# A nanobody against a Bacillaceae thioredoxin domain

How can a binder grip a surface where charged, polar and greasy groups lie side by side? The site on this thioredoxin domain-containing protein from Bacillaceae combines a glutamate-rich helix with strands and loops bearing isoleucines and amides. Any group that the binder strips of water needs a suitable partner in return.

Target sequence: MNNQTTINKAIYTFTPLCGTCQLAGKMLDIAKEVLPNASLEKVNLNYAKELAEEYQIQSVPCLILIKDNQPIEKIYAFHSVPYLVDQLKRITE

Starting nanobody: QVQLQESGGGLVQAGGSLRLSCAASGGTISRYIMGWFRQAPGKEREFVAASSRRYGFTYYADSVRGRFTISRDNAKNTVYLEMNSLKPEDTAVYYCAAAKRLSGLKLKEEDVDFWGQGTQVTVSS

Predicted complex (target, then binder):
Amino acid sequence: MNNQTTINKAIYTFTPLCGTCQLAGKMLDIAKEVLPNASLEKVNLNYAKELAEEYQIQSVPCLILIKDNQPIEKIYAFHSVPYLVDQLKRITE
Amino acid sequence: QVQLQESGGGLVQAGGSLRLSCAASGGTISRYIMGWFRQAPGKEREFVAASSRRYGFTYYADSVRGRFTISRDNAKNTVYLEMNSLKPEDTAVYYCAAAKRLSGLKLKEEDVDFWGQGTQVTVSS
Repeated sequence: MNNQTTINKAIYTFTPLCGTCQLAGKMLDIAKEVLPNASLEKVNLNYAKELAEEYQIQSVPCLILIKDNQPIEKIYAFHSVPYLVDQLKRITE
Repeated sequence: QVQLQESGGGLVQAGGSLRLSCAASGGTISRYIMGWFRQAPGKEREFVAASSRRYGFTYYADSVRGRFTISRDNAKNTVYLEMNSLKPEDTAVYYCAAAKRLSGLKLKEEDVDFWGQGTQVTVSS
């Protein structure tokens, strides 16, 4: 049995006391409604410090895009819902 | 201090298969990005494969994608490289690598904190 799985996903990192994360998270929720097949995981970095270390996440919010098992981008500036829809399209093909 | 010991290298005919092992001691592989690099005579050491730390995402150099598979066995604290459909250009010394963090998005030689001593793979035509 060959277990190699191809993974496409977005990993949204936040902390509960991050004010800008509340808006960013809501914008992502709206973008996800536009692209319901996009895989989105939300991660509280207070409980995932190893993720912050591995990818050297400088601040929250941060969106990491994974395409075909490979990280292709770290996004810190969320801009707008249309922008996020465009970013999520990169991992939904 | 993590120590990495490769094994499983050798001589194999083109089209054959080989499985490399990298046993770790002095630390647990679950805390590291684990990877394989190789160096052919007269060439720079090049990336082959990596397994990310938290999610275990695996990724490969274009020259080996579809032929090589990296995997982990945390219970044995060991990383493997299963190599299939081997070609003479795969001939190299293969090095196991461990890194805590990435400077960019993919594992690079400068990110590596600990190296193994290397194991020779020779693919004859």

Both chains are numbered sequentially, without an antibody numbering scheme. Every structure and every verdict on binding here comes from computation, not measurement. Each mutant is made from the running best, initially the starting nanobody, and compared with it.

## The acidic helix

The first mutant combines R53P and L102E. The binder's R53, in CDR2, forms a salt bridge with target E53, lies against E50 and E54, and hydrogen-bonds to E54 through its backbone. Its L102, in CDR3, touches target Y55 and makes backbone hydrogen bonds with E54 and Q56. The pair comes out far behind in the prediction, with no reliable docking. Removing a positive charge and adding a negative one beside glutamates probably costs dearly, though the two effects cannot be separated.

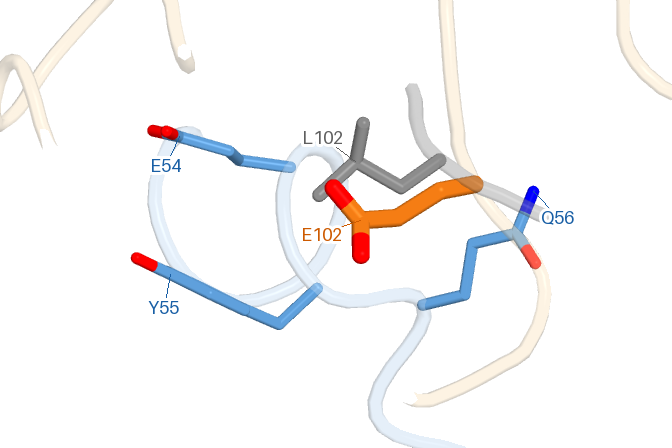
L102E near target E54, Y55 and Q56, with the old side chain gray, the new one orange and target residues blue. Here and below, any dashes link polar atoms that lie close in one sampled model; the text follows the consensus of the predictions, so the two can differ.

R53K changes only the arginine that bridges to target E53. It is predicted to weaken binding greatly, and no dependable complex emerges. Charge alone seems insufficient: lysine lacks the reach and the flat, multiply hydrogen-bonding guanidinium group of arginine.

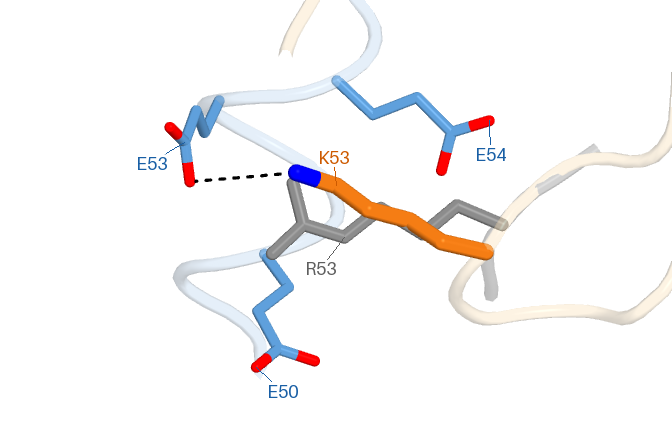
R53K with target E50, E53 and E54.

## CDR2 between helix and strands

Next come R54Y and F57V. The binder's R54 pairs with target E50, touches L51 and bonds to E54 through its backbone, while F57 rests on target I7, I66 and N69. Together the mutations are expected to hurt. The tyrosine lies along E50, L51 and E54 and bonds to the L51 backbone; the valine reaches P71 but leaves I7. Binder R53 also shifts its salt bridge from E53 to E54, and T58 loses its backbone bond to target N69. Either mutation could be responsible.

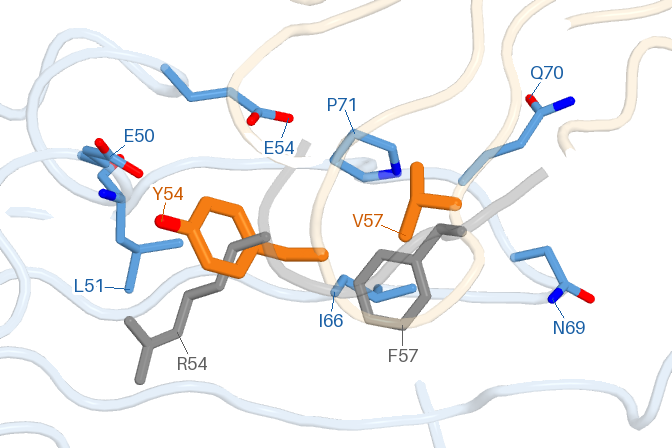
R54Y and F57V with target E50, L51, E54, I66, N69 and P71.

Another mutant carries Y59E and K100R. The binder's Y59 leans on target Q70, and K100 in CDR3 only grazes E53 and E54. The prediction puts this mutant far behind and cannot place it with confidence. Trading an aromatic ring for a carboxylate near an acidic surface is a plausible cause, but neither mutation is tested alone.

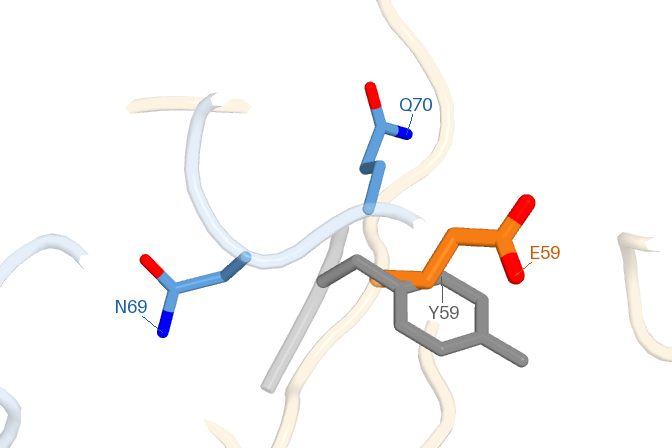
Y59E with target N69 and Q70.

F57R replaces the ring that covers target I7, I66 and N69. Binding is predicted to weaken sharply, leaving no trustworthy arrangement of the chains. This largely nonpolar patch probably offers a buried charge nothing to make up for lost water.

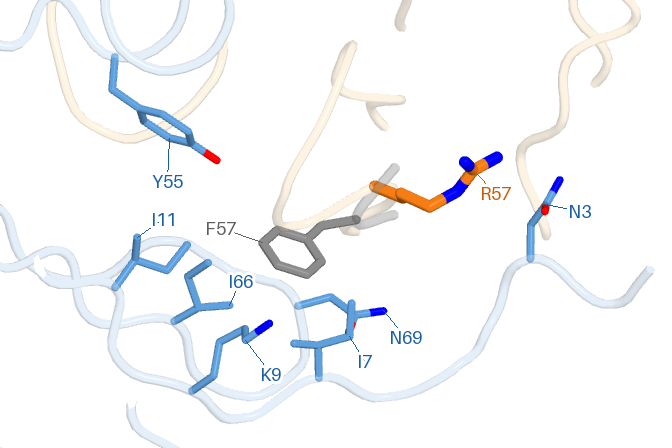
F57R with target I7, I66 and N69.

R54T removes the binder arginine that pairs with target E50 and touches L51. This mutant comes out ahead in the prediction and becomes the running best. Threonine keeps the L51 contact and the backbone bond to E54, and adds a side-chain hydrogen bond to E54. Binder Y55 now reaches L51 too, although L102 loses its bond to Q56. A short, well-placed hydroxyl may be worth more here than a flexible salt bridge.

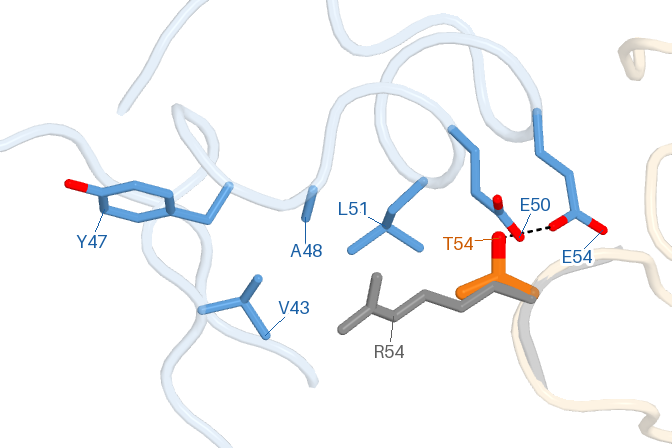
R54T with target E50, L51 and E54.

## The CDR2 turn and its neighbours

Y55L alters a binder tyrosine that touches target I11, E41 and L51 and hydrogen-bonds to E41. The mutation is expected to hurt. Leucine contacts I11, L51 and the target's own Y55, but the E41 bond disappears, as does the bond from binder T58 to N69. With the loop in its present form, the new nonpolar contact apparently does not repay those losses.

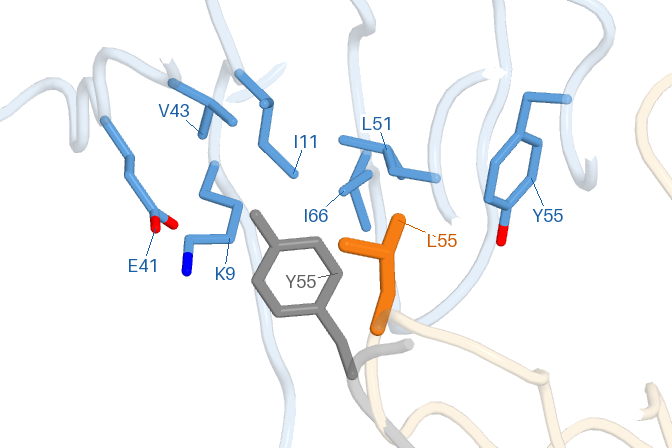
Y55L with target I11, E41, L51 and Y55.

R53N shortens and neutralizes the binder residue that spans target E50, E53 and E54. It falls far behind in the prediction. Asparagine retains only the backbone bond to E54, which suggests that the arginine side chain supplies much of this position's value.

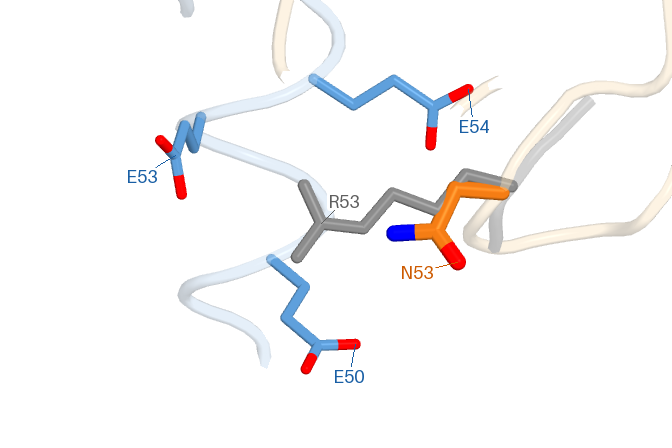
R53N with target E50, E53 and E54.

Y55F removes just the hydroxyl through which the binder's tyrosine bonds to target E41. It is predicted to weaken binding. The ring still meets I11 and L51, but E41 is released and the bond from binder T58 to N69 again goes. The hydroxyl seems useful in this setting, perhaps by steadying the loop.

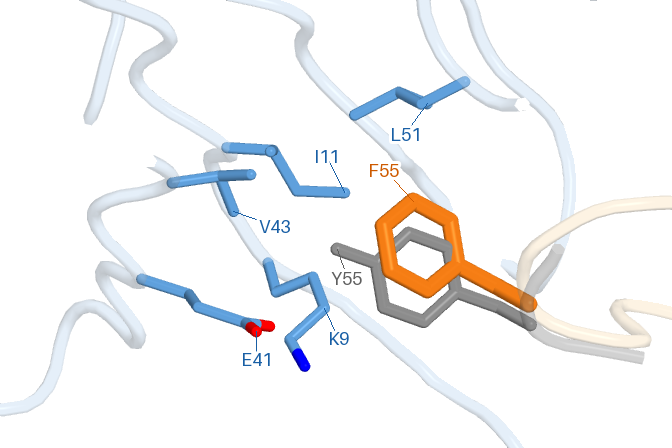
Y55F with target I11, E41 and L51.

## The strand edge and the nonpolar patch

K106Y changes a CDR3 lysine that, in the running best, only brushes target Q70. The prediction is essentially unchanged, and the lysine stays. Tyrosine makes equally slight contact, so its ring probably adds little. Binder R53 gains a salt bridge to E50 and L102 regains its bond to Q56, without evident benefit.

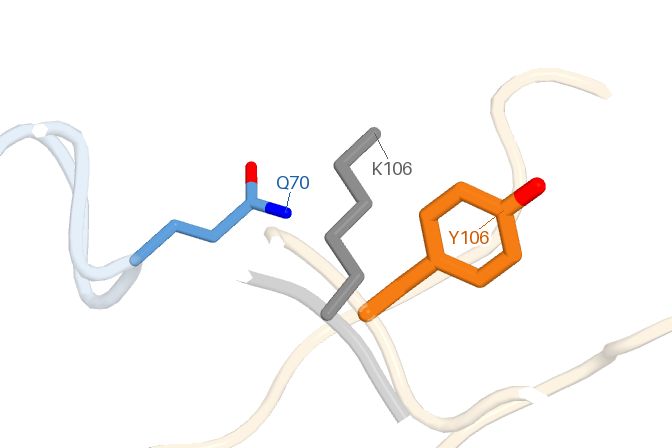
K106Y with target Q70.

F57L swaps the binder's ring over target I7, I66 and N69 for a branched chain. The mutation is expected to help, and it joins R54T in the running best. Leucine keeps those partners and adds P71. Binder L102 recovers its bond to Q56, while T58 loses its bond to N69. Leucine probably fits the patch better than a flat ring, while retaining the reach to I7 that valine lacked.

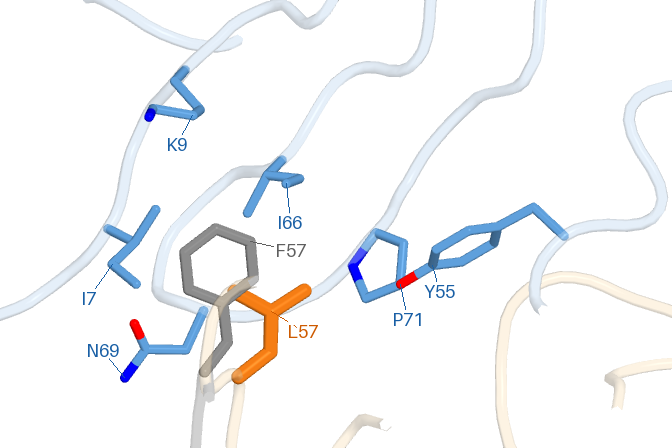
F57L with target I7, I66, N69 and P71.

Y55L is now tried alongside L57. Here the binder's tyrosine touches target K9, I11, E41 and L51, and still bonds to E41. The mutant comes out level in the prediction and is not kept. Leucine contacts L51 and target Y55, binder R31 and R53 form salt bridges with E50, and the bond from T58 to N69 returns. These gains may offset the loss of E41, so the cost of this mutation appears to depend on its neighbours.

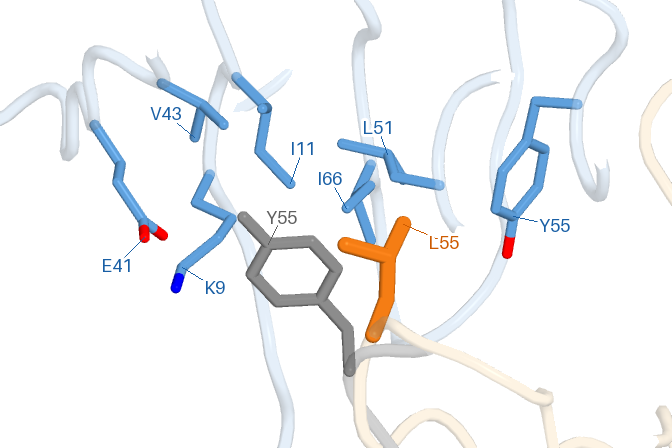
Y55L with target K9, I11, E41, L51 and Y55.

R53E reverses the charge of the binder residue lying against target E50, E53 and E54. It is expected to hurt severely, and the model finds no convincing complex. Repulsion among the carboxylates is the likely reason.

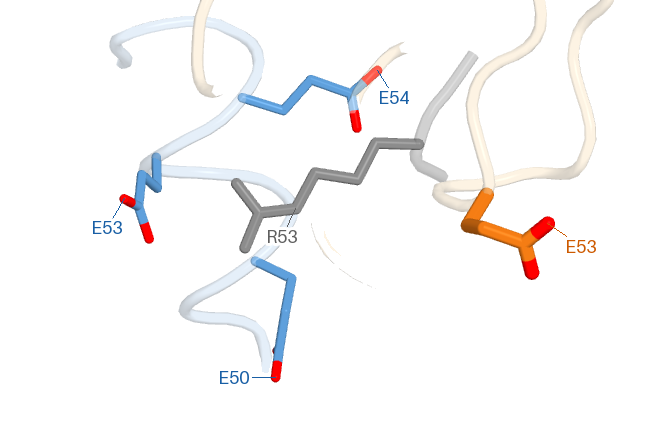
R53E with target E50, E53 and E54.

The following mutant pairs Y55L with K106L. The binder's Y55 has the same partners as before, including E41, and K106 now hydrogen-bonds to target Q70. The combination is predicted to strengthen binding, and both mutations enter the running best. L55 sits against target L51 and Y55, and L106 lies against Q70. Binder L105 extends its contacts to K74, and T58 bonds to N69 again. Since Y55L alone was neutral on this background, K106L appears to tip the balance, perhaps by seating CDR3 more closely along the strand. Whether it needs L55 is untested.

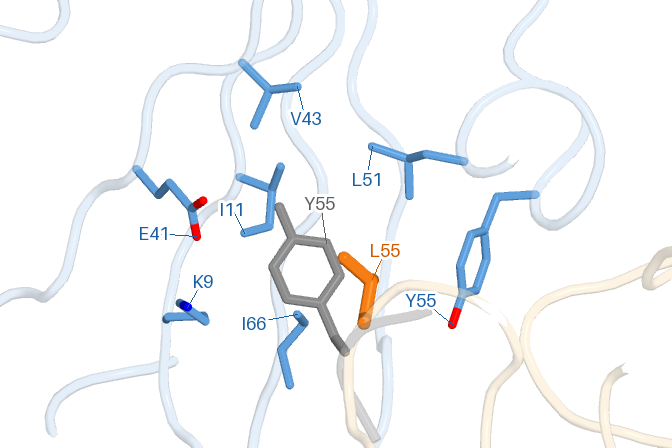
Y55L with target I11, E41, L51 and Y55.

## Close quarters in CDR2 and CDR3

L57F and L102F put rings in place of binder leucines. L57 covers target I7, I66, N69 and P71; L102 touches target Y55 and bonds through its backbone to E54 and Q56. This mutant lands far behind in the prediction. F57 gives up P71, F102 keeps the E54 bond but loses the one to Q56, and binder T58 parts from N69. The reversal at 57 matches the earlier preference for leucine. Extra bulk at 102 may add to the damage, though its share is unknown.

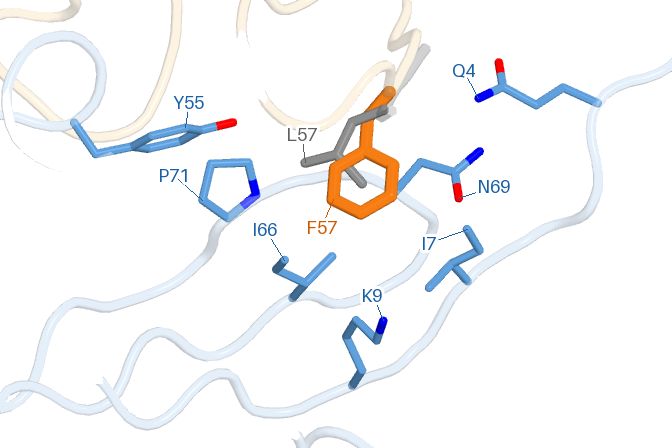
L57F with target I7, I66, N69 and P71.

S52P and G56L change CDR2 residues with only glancing contacts, S52 to target E54 and Y55, and G56 to I7. The pair is predicted to weaken binding greatly. The new side chains also make little contact, yet binder L57 loses P71 and T58 loses N69. These contacts hardly explain so large a drop. Proline restricts the backbone and glycine permits unusual turns, so either mutation may distort the loop.

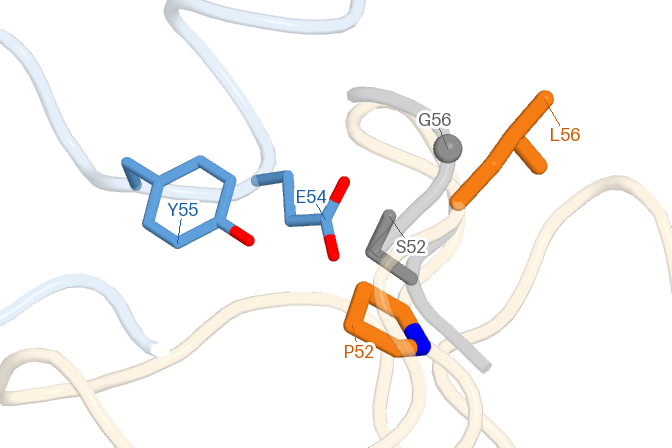
S52P and G56L with target E54 and Y55.

## What this target wants

The best design overall carries R54T, Y55L, F57L and K106L. It comes out far ahead of the starting nanobody in the prediction, with a confidently modelled interface.

Final nanobody: QVQLQESGGGLVQAGGSLRLSCAASGGTISRYIMGWFRQAPGKEREFVAASSRTLGLTYYADSVRGRFTISRDNAKNTVYLEMNSLKPEDTAVYYCAAAKRLSGLLLKEEDVDFWGQGTQVTVSS

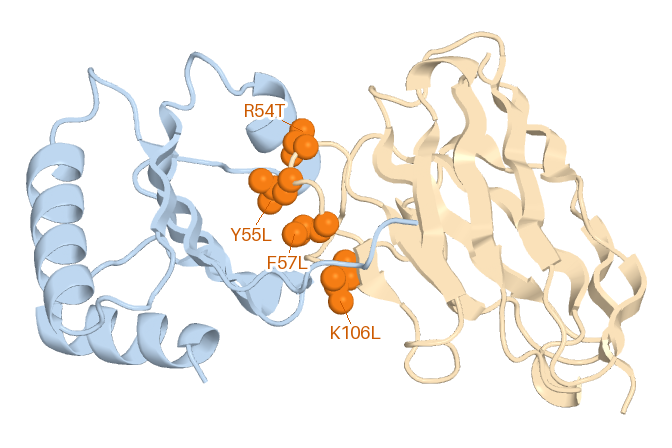
The whole final complex, with the target pale blue, the binder pale orange and side chains that differ from the start as orange spheres.

At the acidic helix, the predictions favor arginine at binder position 53, facing target E50 and E53; lysine, asparagine and glutamate all fall far short. They favor a small hydroxyl-bearing residue at 54, where threonine bonds to target E54. Binder R101 also pairs with E53, and L102 holds E54 and Q56 through its backbone, though neither is varied alone.

Beside the helix, the predictions favor medium-sized aliphatic side chains: leucine at 57 over target I7, I66 and P71, and leucine at 106 against Q70, next to binder L105 on the strand. Position 55 depends on context, preferring tyrosine beside F57 but accepting leucine beside L57.

They argue against arginine in the nonpolar patch and against any tested replacement of R53. Less certainly, because the mutations came in pairs, they discourage new acidic residues at 59 or 102, a ring at 102, and disturbing S52 and G56 in CDR2.